# Fitting a nanobody to an acidic face of a DUF1292 protein

The site on this DUF1292 domain-containing protein from Paenibacillaceae posed a problem of charge. Its largely helical surface was crowded with aspartate and glutamate, with a few nonpolar residues among them. Carboxylates are costly to pull out of water, so a binder covering them has to repay that cost.

Target sequence: MMRIERLNRLKETYGREIELIDGEGGTETFELLAEYRVGDAVYAALQTPDMRRNDEIAFFRVETRDDGSFELADIEDEDEWETAAEGYDELIFEESAGDRGSLE

Starting nanobody: EVQLVESGGGVVQPGRSLRLSCAASGFTISDYRMHWVRQAPGKGLEWIGNIFRAGTKRYNPSLKSLVTISRDDSTNTLYLQMNSLRAEDTAIYYCARSEFGDRDFDYWGKGTLVTVSS

The two are predicted to dock like this:
Amino acid sequence: MMRIERLNRLKETYGREIELIDGEGGTETFELLAEYRVGDAVYAALQTPDMRRNDEIAFFRVETRDDGSFELADIEDEDEWETAAEGYDELIFEESAGDRGSLE
Amino acid sequence: EVQLVESGGGVVQPGRSLRLSCAASGFTISDYRMHWVRQAPGKGLEWIGNIFRAGTKRYNPSLKSLVTISRDDSTNTLYLQMNSLRAEDTAIYYCARSEFGDRDFDYWGKGTLVTVSS
């Protein structure tokens, strides 16, 4: 029984945007779409404007360092990546069902 | 009686765009993960991407700049938009279905052939 739960630690720490350092040493600003738990793991879904135009979402595993700071780690395993992506989709599915029926 | 029927294949010149369709029947397309997969002559299957139930999309990284997956829930149809087509995009294109949490496809279409040739 896998449970999906929205978290707000990253949003409370960094706000709606997170800067990440790319492999070239530059920085790129991502919109934080969600932080969520799937089983024992925590993931974040991030997106740039270019990614939004291309229907892409970046998924990262959220890890907590010994000093309490957060690290967004790459997900190299395909099965874990799919778990992160489907967890995000399930979160949106459940929230969208509530929103679509009643929001003004 | 689940069915998936691909269409829109044909011969197209390099650099052009093409949109493939996959008409689904026997189930509601937005209740499942829907995938596009292709097989070039003499090659194995290559996963192109999928769309999850709420519309989240995932693409094969090597193809992400060339393809877009979309879904029209009112017509129960899955689409694959392909841009800047190249000779190596010549393949039979299949749509496929899988359930939440399942790595295997339970239903496939018969495929539609795309030939990219000058």
């Amino acid at each position: 029984m896998m449970r999906i739960e929205r978290l707000n630690r990253l949003k409370e720490t960094y706000g709606r945007e997170i800067e990440l350092i790319d492999g070239e040493g530059g920085t790129e600003t991502f919109e934080l779409l969600a932080e969520y738990r799937v089983g024992d793991a925590v993931y974040a879904a991030l997106q740039t404007p270019d990614m939004r135009r291309n229907d892409e979402i970046a998924f990262f595993r959220v890890e907590t360092r010994d000093d309490g700071s957060f690290e967004l780690a790459d997900i190299e395993d395909e099965d874990e990546w799919e778990t992160a992506a489907e967890g995000y989709d399930e979160l949106i599915f459940e929230e969208s069902a509530g929103d679509r029926g009643s929001l003004e | 009686e689940v069915q998936l029927v691909e269409s829109g294949g044909g011969v197209v010149q390099p650099g052009r765009s093409l949109r493939l369709s996959c008409a689904a029947s026997g189930f509601t397309i937005s209740d499942y993960r829907m995938h596009w997969v292709r097989q070039a002559p003499g090659k194995g299957l290559e996963w192109i991407g999928n769309i999850f139930r709420a519309g989240t999309k995932r693409y094969n990284p090597s193809l992400k700049s060339l393809v877009t997956i979309s879904r029209d829930d009112s017509t129960n149809t899955l689409y694959l938009q392909m841009n800047s087509l190249r000779a190596e995009d010549t393949a039979i294109y299949y749509c496929a279905r899988s359930e939440f949490g399942d790595r295997d496809f339970d239903y496939w279409g018969k495929g539609t052939l795309v030939t990219v040739s000058s």

All structures and binding outcomes here were computed, and no affinity measurement backs them. Residues were numbered sequentially along each chain, not by an antibody scheme.

Initially, the nanobody's CDR2 loop stretched from target Asp55 to the helix bearing Asp89, while CDR1 and CDR3 met the region around target Glu82 and Glu86. Each candidate made one replacement in the reference, meaning the best design so far, and was compared with it.

## Candidate 1

Binder lysine 57, in CDR2, was changed to asparagine. The lysine had rested against target Asp55 and formed a salt bridge with it. Predicted affinity was far lower. No reliable pose emerged, possibly because the short amide gave up the charge pair and offered nothing in return.

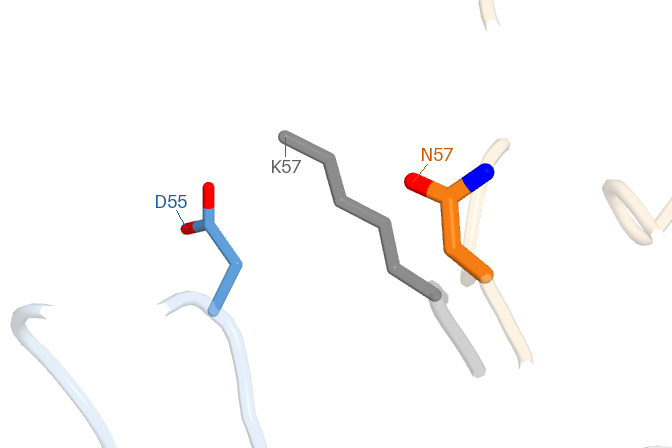
Lysine 57 to asparagine beside target Asp55, with the old side chain gray, the new one orange and the target blue. Throughout, dashed lines are the polar contacts of just the one model drawn; the text goes by what most predictions agree on, which may be fewer bonds.

## Candidate 2

Binder phenylalanine 52, which lay in CDR2 against target Ala85, Glu86 and Asp89, was changed to lysine. The result was a predicted loss. Lys52 paired with target Glu82, but the pose shifted, breaking binder Gly55's backbone hydrogen bond to Asp89 and binder Arg103's salt bridge to Glu82. The new charge apparently could not make up for the ring's packing.

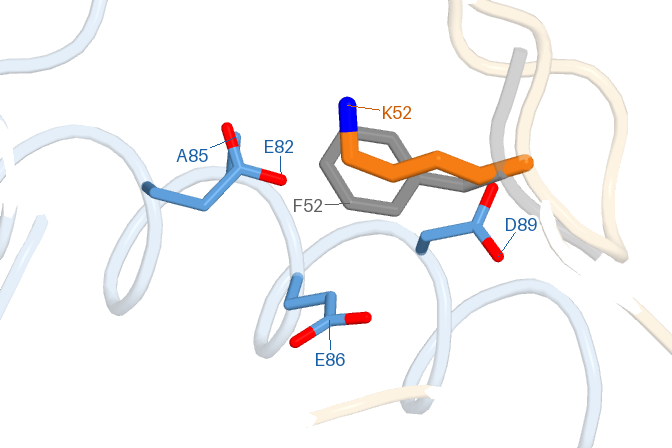
Phenylalanine 52 to lysine, with target Glu82, Ala85, Glu86 and Asp89.

## Candidate 3

In CDR3, arginine 103 was changed to serine. The arginine had formed salt bridges with target Asp79 and Glu82 and a hydrogen bond to the Asp79 backbone. Predicted affinity was about the same, and the reference stood. Ser103 made no lasting target contact, suggesting that those bridges had been worth little overall.

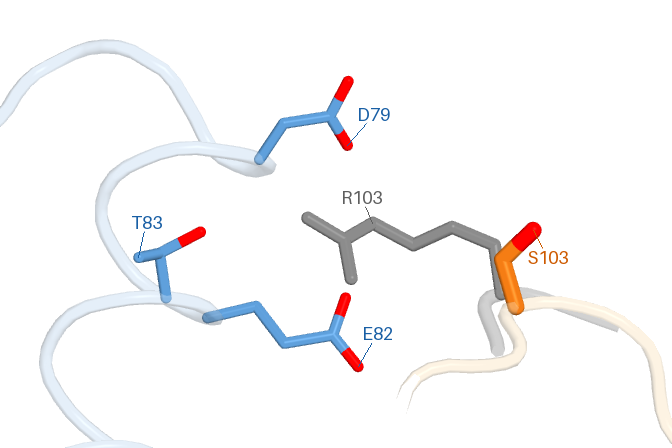
Arginine 103 to serine, with target Asp79, Glu82 and Thr83.

## Candidate 4

Changing binder phenylalanine 52 to arginine took the ring off target Ala85, Glu86 and Asp89. A large predicted loss followed. The nanobody could not be placed with confidence, and this position seemed to prefer nonpolar packing despite the acids around it.

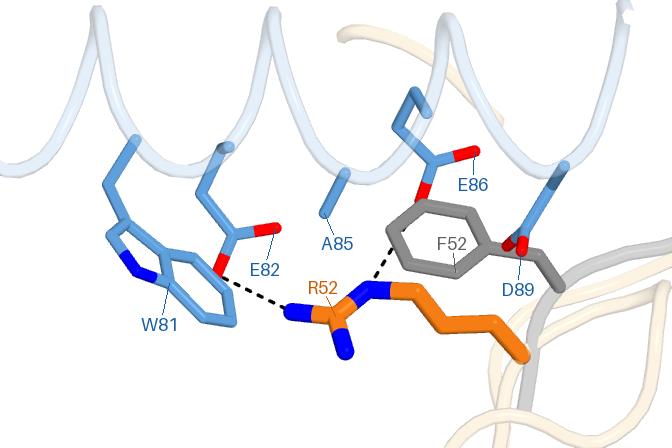
Phenylalanine 52 to arginine, with target Trp81, Glu82, Ala85, Glu86 and Asp89.

## Candidate 5

Binder phenylalanine 52 to valine put a smaller hydrocarbon where the ring had met target Ala85, Glu86 and Asp89. Predicted affinity was much lower. The binding geometry became uncertain, perhaps because valine was too short to reach the helix.

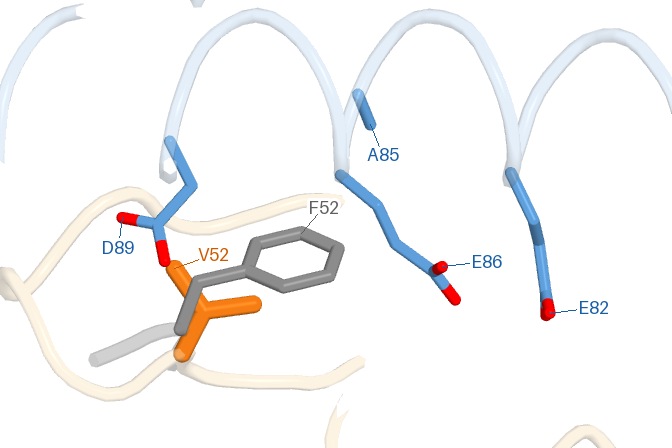
Phenylalanine 52 to valine, with target Glu82, Ala85, Glu86 and Asp89.

## Candidate 6

Binder phenylalanine 52, still against target Ala85, Glu86 and Asp89, was changed to leucine. Predicted affinity held level, and phenylalanine was retained. Leu52 touched Glu86 and Asp89, although CDR3 lost a hydrogen bond to target Glu86 and a salt bridge to Asp79. Nonpolar reach probably mattered more than aromaticity.

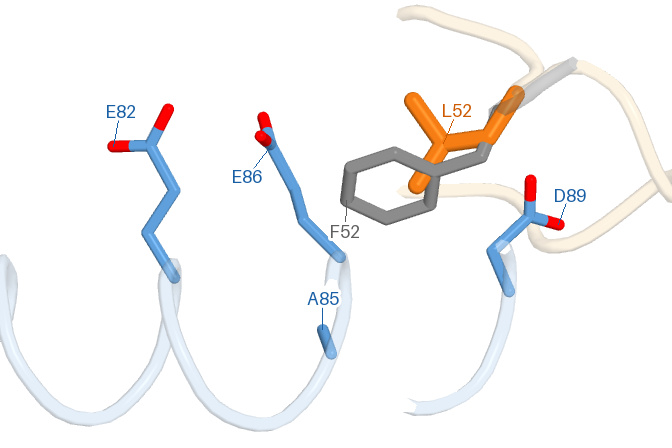
Phenylalanine 52 to leucine, with target Glu82, Ala85, Glu86 and Asp89.

## Candidate 7

Binder arginine 103 to glutamate reversed the charge that had paired with target Asp79 and Glu82. The prediction was essentially unchanged, so the reference stayed. Glu103 had no steady target partner, and binder Gly101 lost its backbone hydrogen bond to target Glu86. Such tolerance suggested a peripheral position.

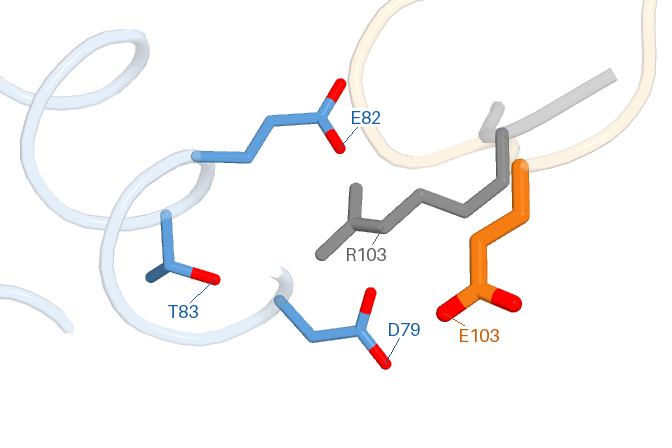
Arginine 103 to glutamate, with target Asp79, Glu82 and Thr83.

## Candidate 8

Binder lysine 57, the salt-bridge partner of target Asp55, was changed to valine. This brought a predicted gain and became the reference. Val57 still lay against Asp55, and their backbones now shared a hydrogen bond. Binder Arg53 and Arg58 gained salt bridges to target Asp89 and Glu78 respectively, and binder Thr56 reached target Ile57, while some packing on target Glu86 and Asp89 disappeared. The branched valine may have favored an extended backbone that seated CDR2 better.

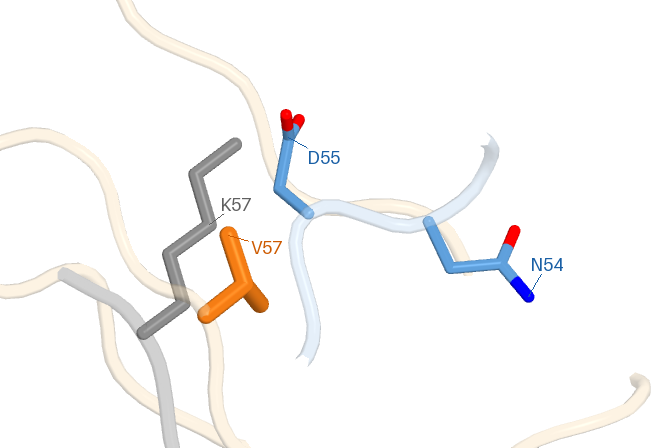
Lysine 57 to valine, with target Asn54 and Asp55.

## Candidate 9

In CDR1, arginine 33 was changed to tryptophan. The arginine had bridged target Glu82 and Glu86. The predicted loss was large. No dependable complex was found, plausibly because a bulky neutral ring could not balance those carboxylates.

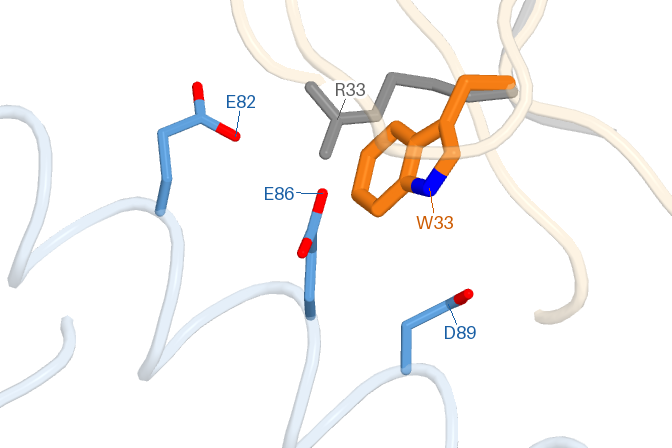
Arginine 33 to tryptophan, overlaid on the reference pose, with target Glu82, Glu86 and Asp89.

## Candidate 10

Phenylalanine 100 in CDR3, which leaned on target Glu86 and Glu90, was changed to glycine. Predicted affinity was higher, and the replacement was carried forward. Gly100 made no persistent target contact. Binder Phe52 regained target Glu86, but binder Arg103 lost its bridge to Asp79, and binder Asp102 approached the like-charged Glu82. These contacts did not explain the gain, though removing the ring may have left the acids better hydrated.

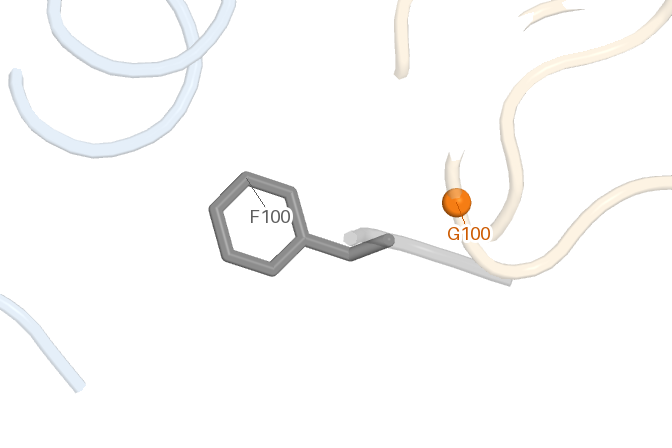
Phenylalanine 100 to glycine, with the earlier binder overlaid on the new pose.

## Candidate 11

Binder arginine 33, paired with target Glu82 and Glu86, was changed to phenylalanine. Predicted affinity fell steeply. This smaller ring also gave no trustworthy pose, pointing to the missing charge more than to tryptophan's size.

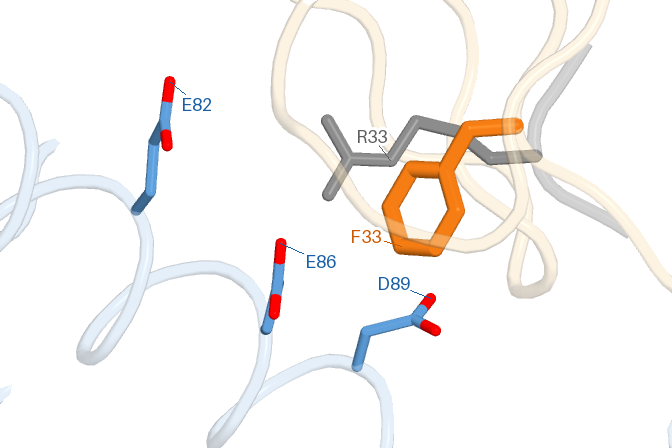
Arginine 33 to phenylalanine, with target Glu82, Glu86 and Asp89.

## Candidate 12

Binder phenylalanine 52 to lysine recurred, now alongside Val57 and Gly100, with the ring again touching target Ala85, Glu86 and Asp89. This time the predicted loss was large. No convincing pose remained, so the revised loops may have been less able to accommodate lysine by shifting.

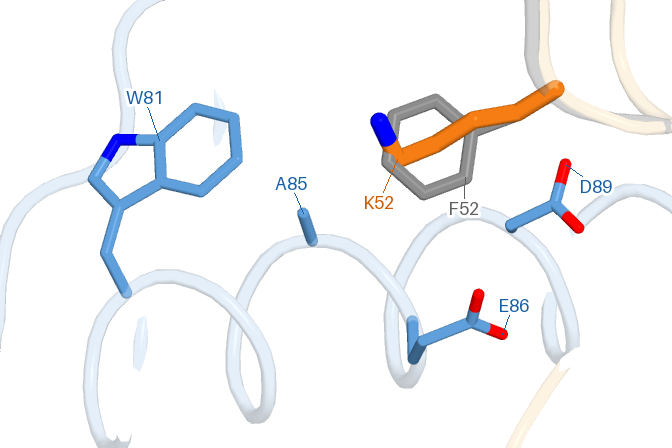
Phenylalanine 52 to lysine, overlaid on the reference pose, with target Trp81, Ala85, Glu86 and Asp89.

## Candidate 13

Binder valine 57, which touched target Asp55 and bonded to its backbone, was changed to asparagine. Predicted affinity was far lower. Yet Asn57 kept both interactions, and target Glu86 gained a salt bridge from binder Arg53 while losing contact with Phe52. The contacts left the result unexplained, although asparagine's weaker preference for extended backbones might have contributed.

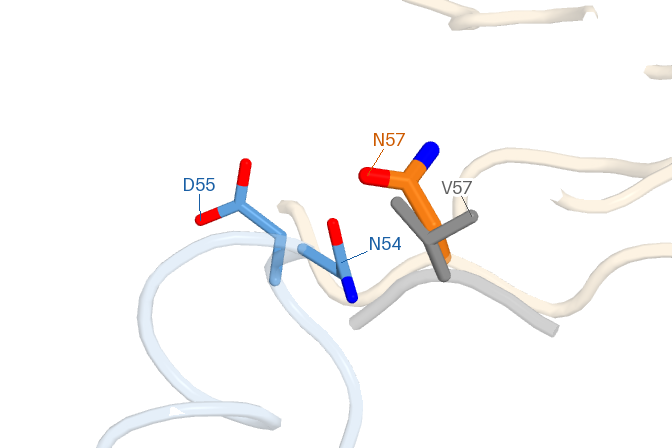
Valine 57 to asparagine, with target Asn54 and Asp55.

## Candidate 14

Binder arginine 33 to asparagine put a small polar group in place of the partner of target Glu82 and Glu86. A large predicted loss resulted. The nanobody's placement was unresolved, and polarity alone seemed no substitute for arginine's charge and length.

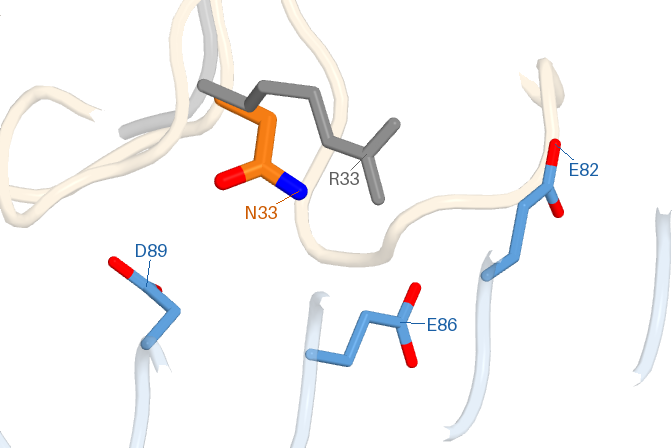
Arginine 33 to asparagine, with target Glu82, Glu86 and Asp89.

## Candidate 15

In CDR2, glycine 55 was changed to tyrosine. The glycine had only grazed target Asp55 and Asp89. Predicted affinity dropped sharply. The nanobody adopted a different pose, in which Tyr55 found no stable target contact. The turn probably needed glycine's small size or backbone freedom.

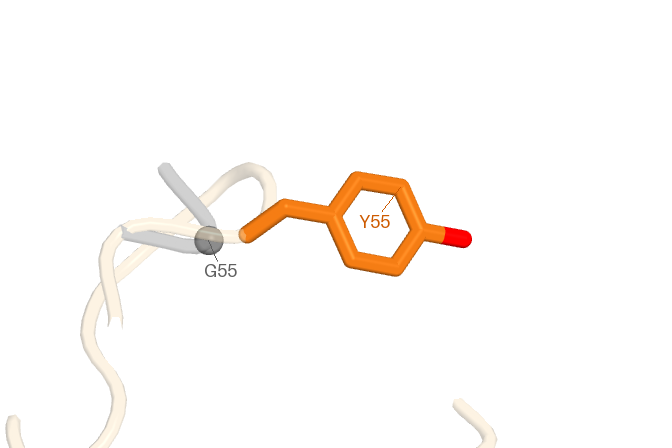
Glycine 55 to tyrosine, with the earlier binder overlaid on the new pose.

## Candidate 16

Threonine 56 in CDR2, which touched target Ile57, was changed to phenylalanine. A predicted gain made this the new reference. The ring nestled against target Ile57, Phe59, Ala85, Tyr88 and Asp89, while binder Phe52 and Tyr59 lost contact with target Glu86 and Glu56 respectively. Phenylalanine likely covered a mostly nonpolar patch that threonine had been too small to span.

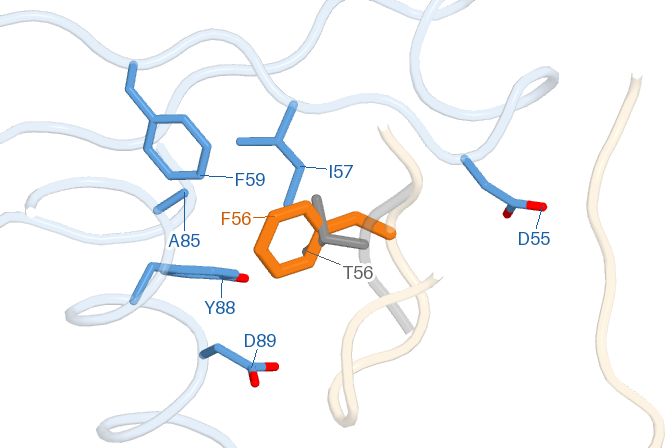
Threonine 56 to phenylalanine, with target Asp55, Ile57, Phe59, Ala85, Tyr88 and Asp89.

## Candidate 17

Arginine 53 in CDR2 was changed to serine. Its side chain had formed salt bridges with target Asp89 and Glu90 and lain against Phe93, while its backbone bonded to Asp89. Predicted affinity was much lower. Only the backbone hydrogen bond survived, implying that the charge, the packing or both had mattered.

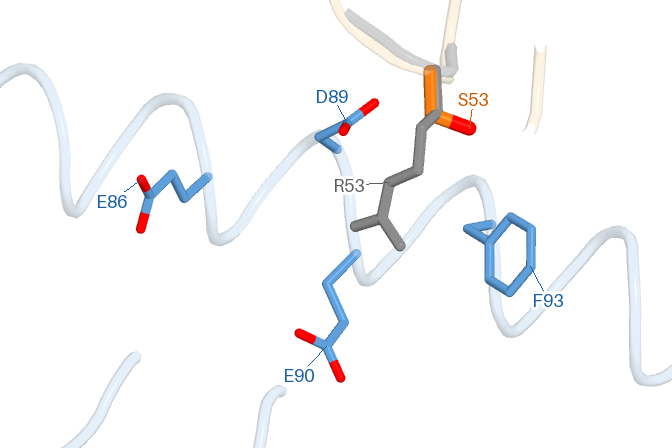
Arginine 53 to serine, with target Glu86, Asp89, Glu90 and Phe93.

## Candidate 18

Binder valine 57, held against target Asp55 by packing and a backbone hydrogen bond, was changed to tryptophan. The outcome was a large predicted loss. No well-defined complex emerged, perhaps because the indole was too bulky for the backbones to pair.

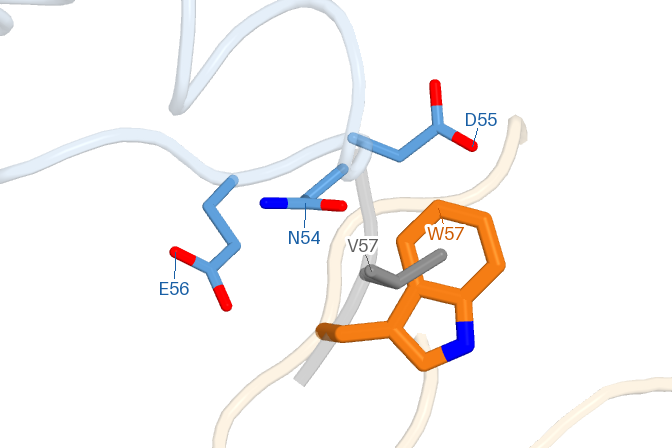
Valine 57 to tryptophan, with target Asn54, Asp55 and Glu56.

## The resulting design and the target's preferences

The best design was candidate 16: EVQLVESGGGVVQPGRSLRLSCAASGFTISDYRMHWVRQAPGKGLEWIGNIFRAGFVRYNPSLKSLVTISRDDSTNTLYLQMNSLRAEDTAIYYCARSEGGDRDFDYWGKGTLVTVSS

It combined lysine 57 to valine, phenylalanine 100 to glycine and threonine 56 to phenylalanine. Its predicted affinity was far higher than the starting nanobody's, and its interface was modelled with confidence.

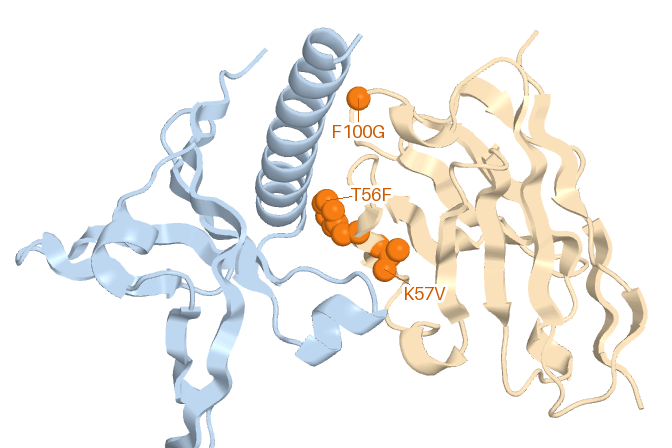
The whole final complex, with the target pale blue, the binder pale orange and side chains that differ from the start as orange spheres.

The predictions favored an interface carried by CDR2 and by Arg33 of CDR1. They called for arginine at binder position 33, against target Glu82 and Glu86, and at 53, against Asp89, Glu90 and Phe93. Binder Arg58 paired with target Glu78 and Glu82, framework Lys64 paired with target Glu56, and binder Ala54 bonded through its backbone to target Asp89, but none of these was tested by replacement.

Among those charges, the predictions favored nonpolar side chains of the proper size: phenylalanine or leucine at binder position 52, phenylalanine at 56 for the patch around target Ile57, Phe59 and Tyr88, and valine at 57 beside target Asp55. Glycine was preferred to the aromatic residues tried at binder positions 55 and 100, while charge at 103 made little difference. The changes to avoid were neutral residues at 33, serine at 53, asparagine or tryptophan at 57, and a short or positively charged side chain at 52, despite its acidic surroundings.